Interviewer: The target is an ATPase from Prochlorothrix hollandica, with this sequence: MVAGTREPGGKYEEALPLLERSLAIREQELGANDPSTATSLNNLALLYQSMGRYEEALPLFQRAVEIATQTLGPDHPNTQLFKQNLQILRDSLNP

The starting nanobody is: QVQLQESGGGLVQPGGSLRLSCAASGTFFRLGTMGWYRQAPGKERELVASISAGGRPKYAESVEGRFTISRDNVKNTLYLQMNSLKPEDTAMYYCRDDLLRSWGQGTQVTVSS

Predicted structure:
């Protein structure tokens, strides 16, 4: 019997605490409103999204976009990428 | 999403102590800086103490040495131990998650002279 198409275990479960710790370290070293903190939030949100945990992903994407917009500007490639990721999640929640 | 609920306020004599608690719901509690703010009637809300995700505290000069901020990442709870309370500490005290820009509803601390 083939297991279901995707288990949200193993790889995602091991990665989650590492990304959470990485985010905490970046916030401690650089502050909550630093561009690298925004990148960490986006990456954590992508992991939550891949696990199907959309409620956890949404506020992290929103915060990443906010920080990047304020610190890098609306036209910066990272800001645009984070906005795109946020929109993809929103479209999946309200097709 | 993080929801924040403060408790532990009350009426106390000068020189007394109180311990405020802020219960957070959700897995994001440990990811960012948490803080205690206070607002006295007719004044702007001011930072009292903050604690980074890594546990490093910072204090307003007016409370340093008297107040201790701490966090319990197992219970997802932020604490403020307030010792040697003065009438000037009378205010509504608020918990804040700086990463997600979330506030609690506040708990009143009144130090009678």

Designer: All structures and effects on binding here are computed, not measured.

Interviewer: Numbering sequentially along each chain, what does L to K at binder position 31 do?

Designer: It is predicted to be strongly deleterious. L31, in CDR1, rests against the target's E20, L23 and L44, and with lysine no reliable binding pose emerges. A charge is probably unwelcome beside those two leucines.

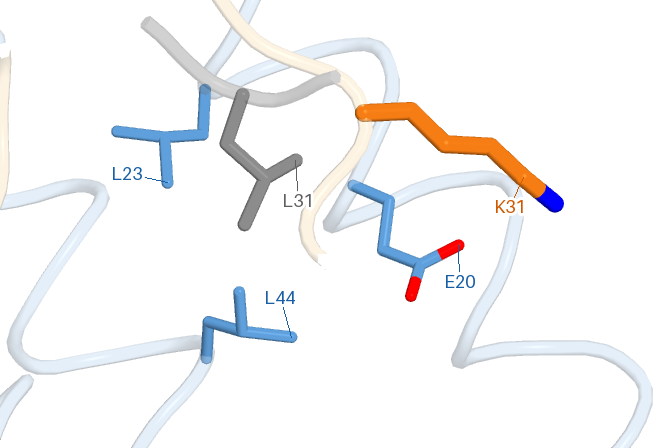
L to K at position 31 near target E20, L23 and L44, with the old side chain gray, the new one orange and target residues blue. The close-ups each come from a single predicted structure, whose polar contacts are dashed; the discussion ignores those that don't recur across predictions.

Interviewer: And L to F at position 31?

Designer: The prediction is again strongly deleterious, with no dependable pose. Phenylalanine keeps the hydrophobic character, so leucine's size or shape may matter too.

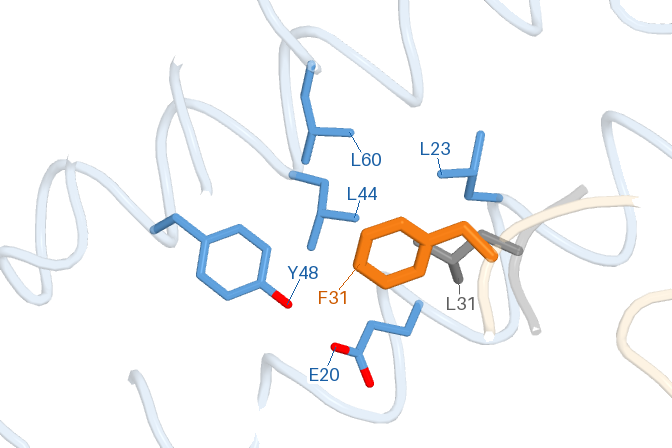
L to F at position 31, with target E20, L23, L44, Y48 and L60.

Interviewer: What about L to N at position 31?

Designer: That mutant is also predicted to be strongly deleterious, and its placement is uncertain. Asparagine is near leucine in size but polar, which presumably suits the target's L23 and L44 poorly.

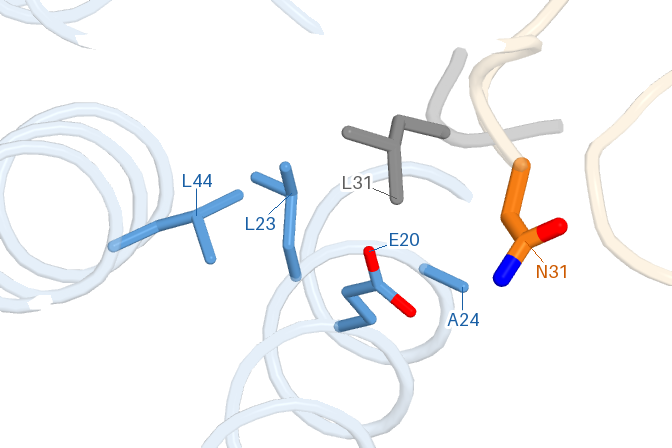
L to N at position 31, with target E20, L23, A24 and L44.

Interviewer: How about T to K at position 27 with R to G at position 101?

Designer: The pair is predicted to be beneficial and becomes the baseline. In CDR1, T27 hydrogen-bonds to the target's Y48, whereas K27 lies against E56 and forms a salt bridge with it, despite the target's positive R53 nearby. In CDR3, glycine gives up R101's salt bridge to target E66 but removes a positive charge beside target R63.

Elsewhere, binder D98 gains a backbone hydrogen bond to R63, binder R96 comes near that same arginine, and L31 loses touch with L23. Better charge matching may explain the gain, but neither edit can be credited alone.

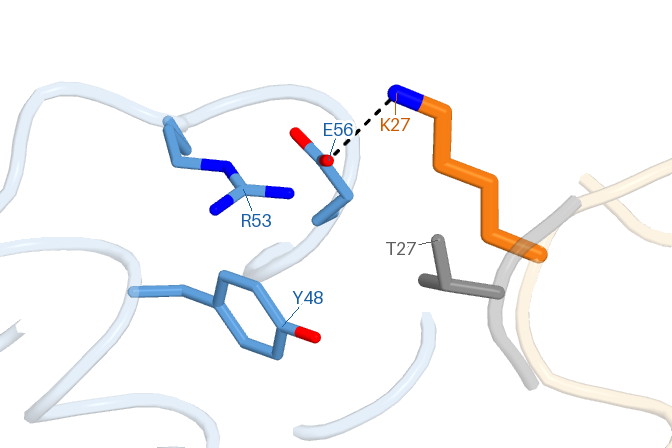
T to K at position 27, with target Y48, R53 and E56.

Interviewer: From that baseline, what of R to G at position 30 and R to Y at position 96?

Designer: Together they are predicted to be highly deleterious. No trustworthy pose remains. Glycine cannot make R30's salt bridge to the target's E20, a loss that may outweigh any relief from removing R96's charge near R63, though tyrosine could bring its own problems.

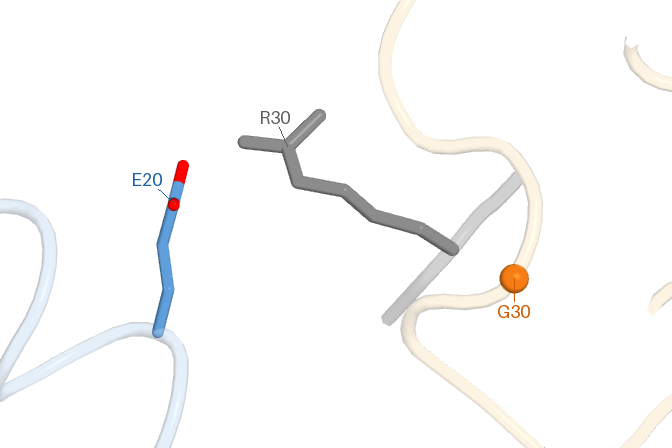
R to G at position 30, overlaid on the earlier design's pose, with target E20.

Interviewer: Take G to S at position 54 with L to V at position 100.

Designer: A large deleterious effect is predicted, and the complex cannot be placed reliably. G54, in CDR2, only grazes the target's Q28, while L100, in CDR3, leans on R63. The shorter valine may lose that support, but the edits aren't separated.

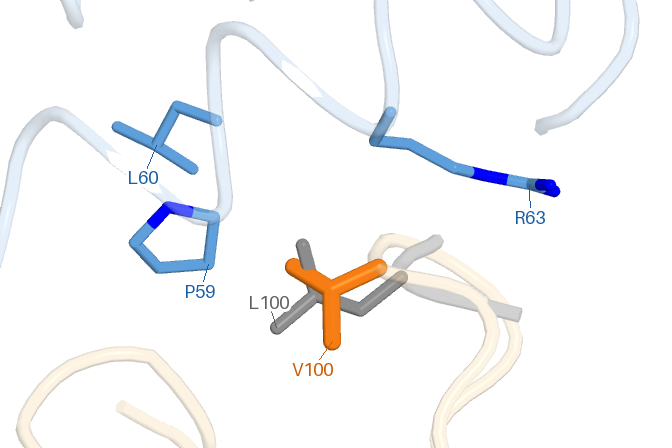
L to V at position 100, with target P59, L60 and R63.

Interviewer: What happens with F to Y at position 28 and G to M at position 32?

Designer: This mutant is predicted to be strongly deleterious. It yields no convincing pose. Binder F28 sits against the target's Y48, E56 and L60, and G32 just brushes E27. Either an added hydroxyl in that partly hydrophobic patch or a long side chain replacing glycine could disturb the fit.

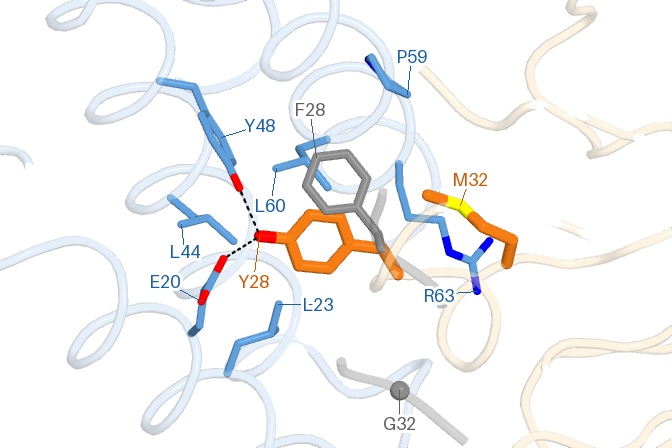
F to Y at position 28 and G to M at position 32, with target residues including L23, L44, Y48 and L60.

Interviewer: And L to I at position 99?

Designer: That is predicted to be highly deleterious. L99, in CDR3, nestles against the target's L23, E27 and L41, and its backbone hydrogen-bonds to R63. Isoleucine keeps all of that except L41. Binder L100 also loses R63, and binder D98 approaches the similarly negative E27. Branching closer to the backbone probably shortens the side chain's reach and shifts the loop.

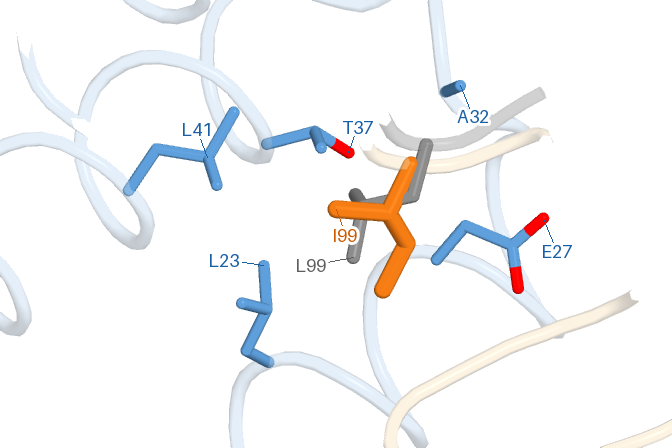
L to I at position 99, with target L23, E27, A32, T37 and L41.

Interviewer: How does S to A at position 52 fare with R to G at position 96?

Designer: The predicted effect is strongly deleterious, leaving no credible pose. S52, in CDR2, touches the target's Q28, and alanine lacks its hydroxyl. R96's only contact is an apparent repulsion with R63, which doesn't explain the loss. Both mutants replacing R96 fare badly, so it may support the loop, though each carries another edit.

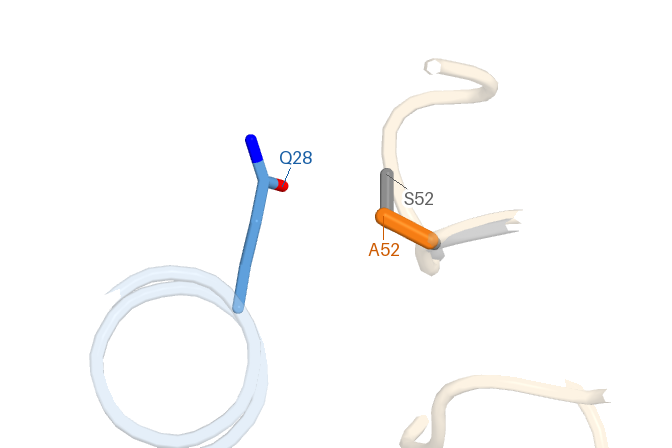
S to A at position 52, overlaid on the earlier design's pose, with target Q28.

Interviewer: What about A to S at position 53 with D to K at position 98?

Designer: These are predicted to be beneficial, and both enter the baseline. Binder S53 keeps alanine's light touch on the target's A24 and adds one on Q28. K98 retains the backbone hydrogen bond to R63. Such small contact changes explain little, although a positive charge may suit the neighborhood of target E27 better than a negative one.

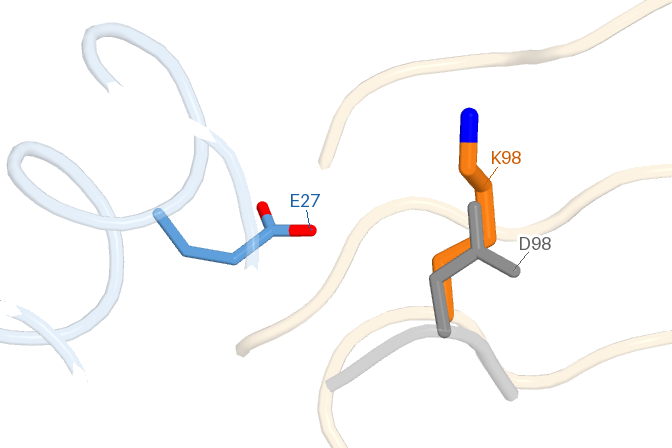
D to K at position 98, with target E27.

Interviewer: And L to F at position 100?

Designer: It is predicted to be beneficial, so the baseline takes it on. Leucine reaches only the target's R63, while phenylalanine covers P59 and L60 as well. K98's backbone bond to R63 disappears, as does R96's closeness to that arginine. The ring's broader hydrophobic contact probably drives the gain.

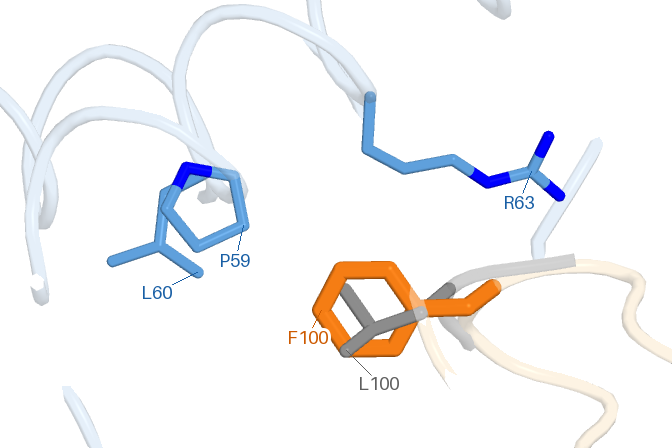
L to F at position 100, with target P59, L60 and R63.

Interviewer: What comes of L to D at position 31 with G to S at position 32?

Designer: The combination is predicted to be strongly deleterious, with no reliable pose. In this baseline L31 contacts the target's E20, so aspartate would plausibly be repelled. Serine also adds bulk where glycine skims E27, and either edit could contribute.

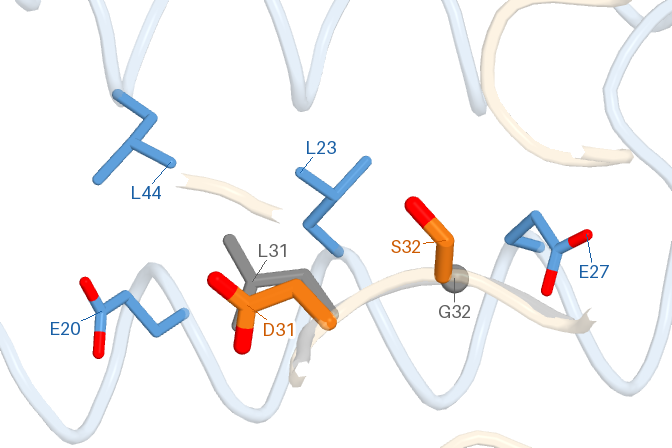
L to D at position 31 and G to S at position 32, overlaid on the earlier design's pose, with target E20, L23, E27 and L44.

Interviewer: How about S to T at position 52 and P to A at position 57?

Designer: They are predicted to be neutral, and the baseline stands. Threonine keeps a hydroxyl and meets the target's Q28 as serine does. Position 57, also in CDR2, makes no consistent target contact with either residue.

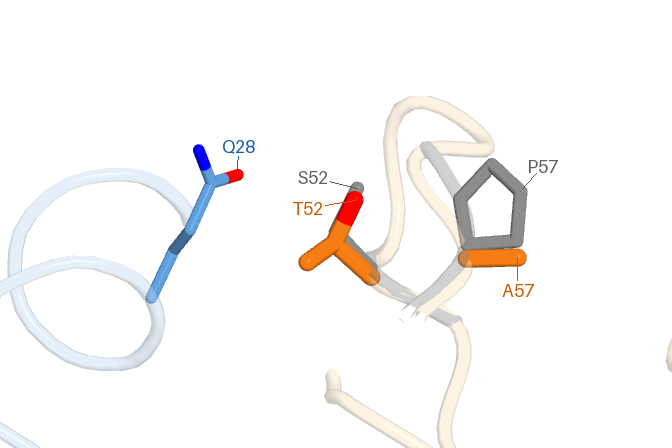
S to T at position 52 and P to A at position 57, with target Q28.

Interviewer: Suppose G to D at position 54 accompanies P to A at position 57.

Designer: Neutral is the prediction here too, so neither is kept. G54 has no stable target contact in this baseline. Aspartate grazes Q28, and binder S53 gains a hydrogen bond to it, while A57 stays out of the interface.

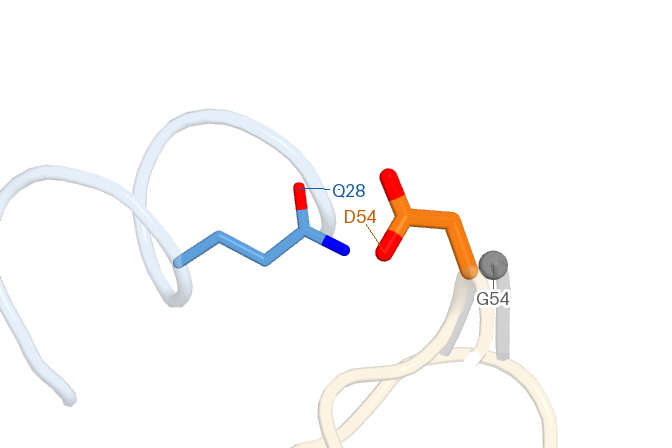
G to D at position 54, from the double mutant, with target Q28.

Interviewer: And G to D at position 54 alone?

Designer: It is likewise predicted to be neutral and is not carried forward. The same light contact and S53 hydrogen bond to Q28 appear. A polar bond at the interface's edge may merely replace one with water.

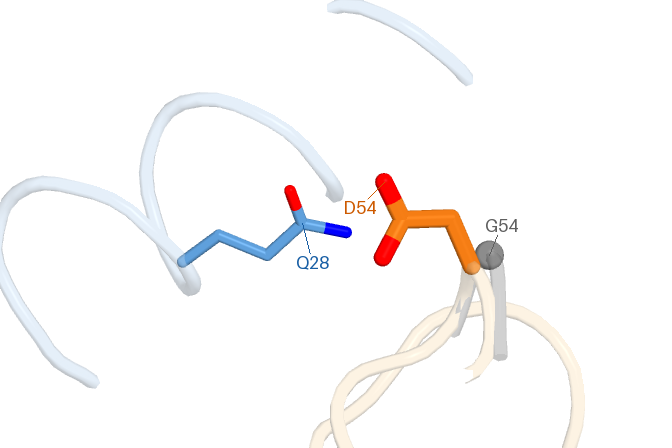
G to D at position 54 alone, with target Q28.

Interviewer: What about L to F at position 31 with G to P at position 101?

Designer: This mutant is predicted to be highly deleterious. Yet F31 reaches the target's L23 and L44 as well as E20, and proline presses on R63, which glycine hardly meets. Binder L99 gains A32, and F28 trades Y48 for P59. The added contacts don't explain the decline. Phenylalanine may displace its neighbors, consistent with its earlier showing here, or proline may constrain CDR3.

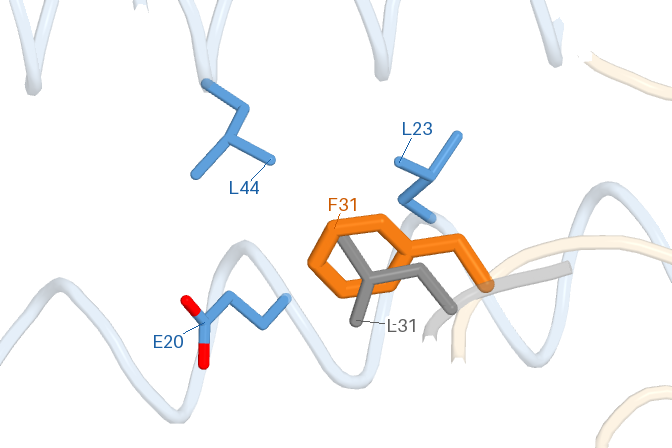
L to F at position 31, with target E20, L23 and L44.

Interviewer: Which design comes out best overall?

Designer: The one combining T to K at position 27, A to S at position 53, D to K at position 98, L to F at position 100 and R to G at position 101. It is predicted to be far better than the start, with a confidently modelled interface: QVQLQESGGGLVQPGGSLRLSCAASGKFFRLGTMGWYRQAPGKERELVASISSGGRPKYAESVEGRFTISRDNVKNTLYLQMNSLKPEDTAMYYCRDKLFGSWGQGTQVTVSS

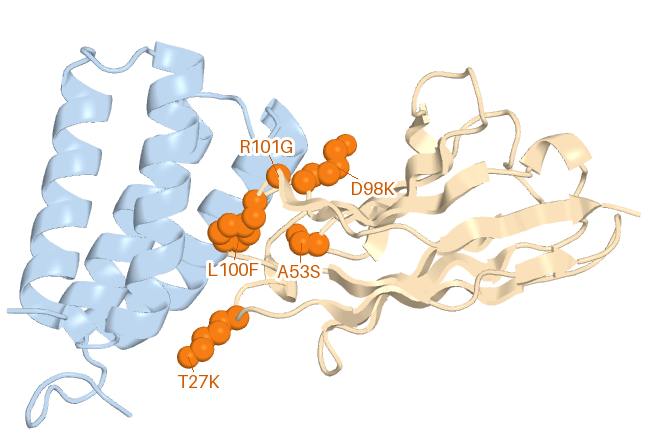
The final complex, with the target pale blue, the binder pale orange and side chains that differ from the start as orange spheres.

Interviewer: So what does this target want from a binder?

Designer: The predictions favor well-shaped hydrophobic side chains against its helices: leucine at binder position 99 for L23 and L41, leucine at 31 beside E20, and phenylalanine at 100 across P59, L60 and R63. F28 adds contact with Y48, E56 and L60.

Around these, the best design sets R30 against E20, K27 against E56, T33 in hydrogen bonds with E27, and S52 against Q28. It also has lysine at 98 and glycine at 101, though neither is tested alone. Positions 52, 54 and 57 tolerate some substitutions without predicted gain.

The predictions argue against charged, polar or aromatic replacements at 31 and against isoleucine at 99. Paired edits also suggest caution about enlarging G32 or replacing F28, R30 or R96.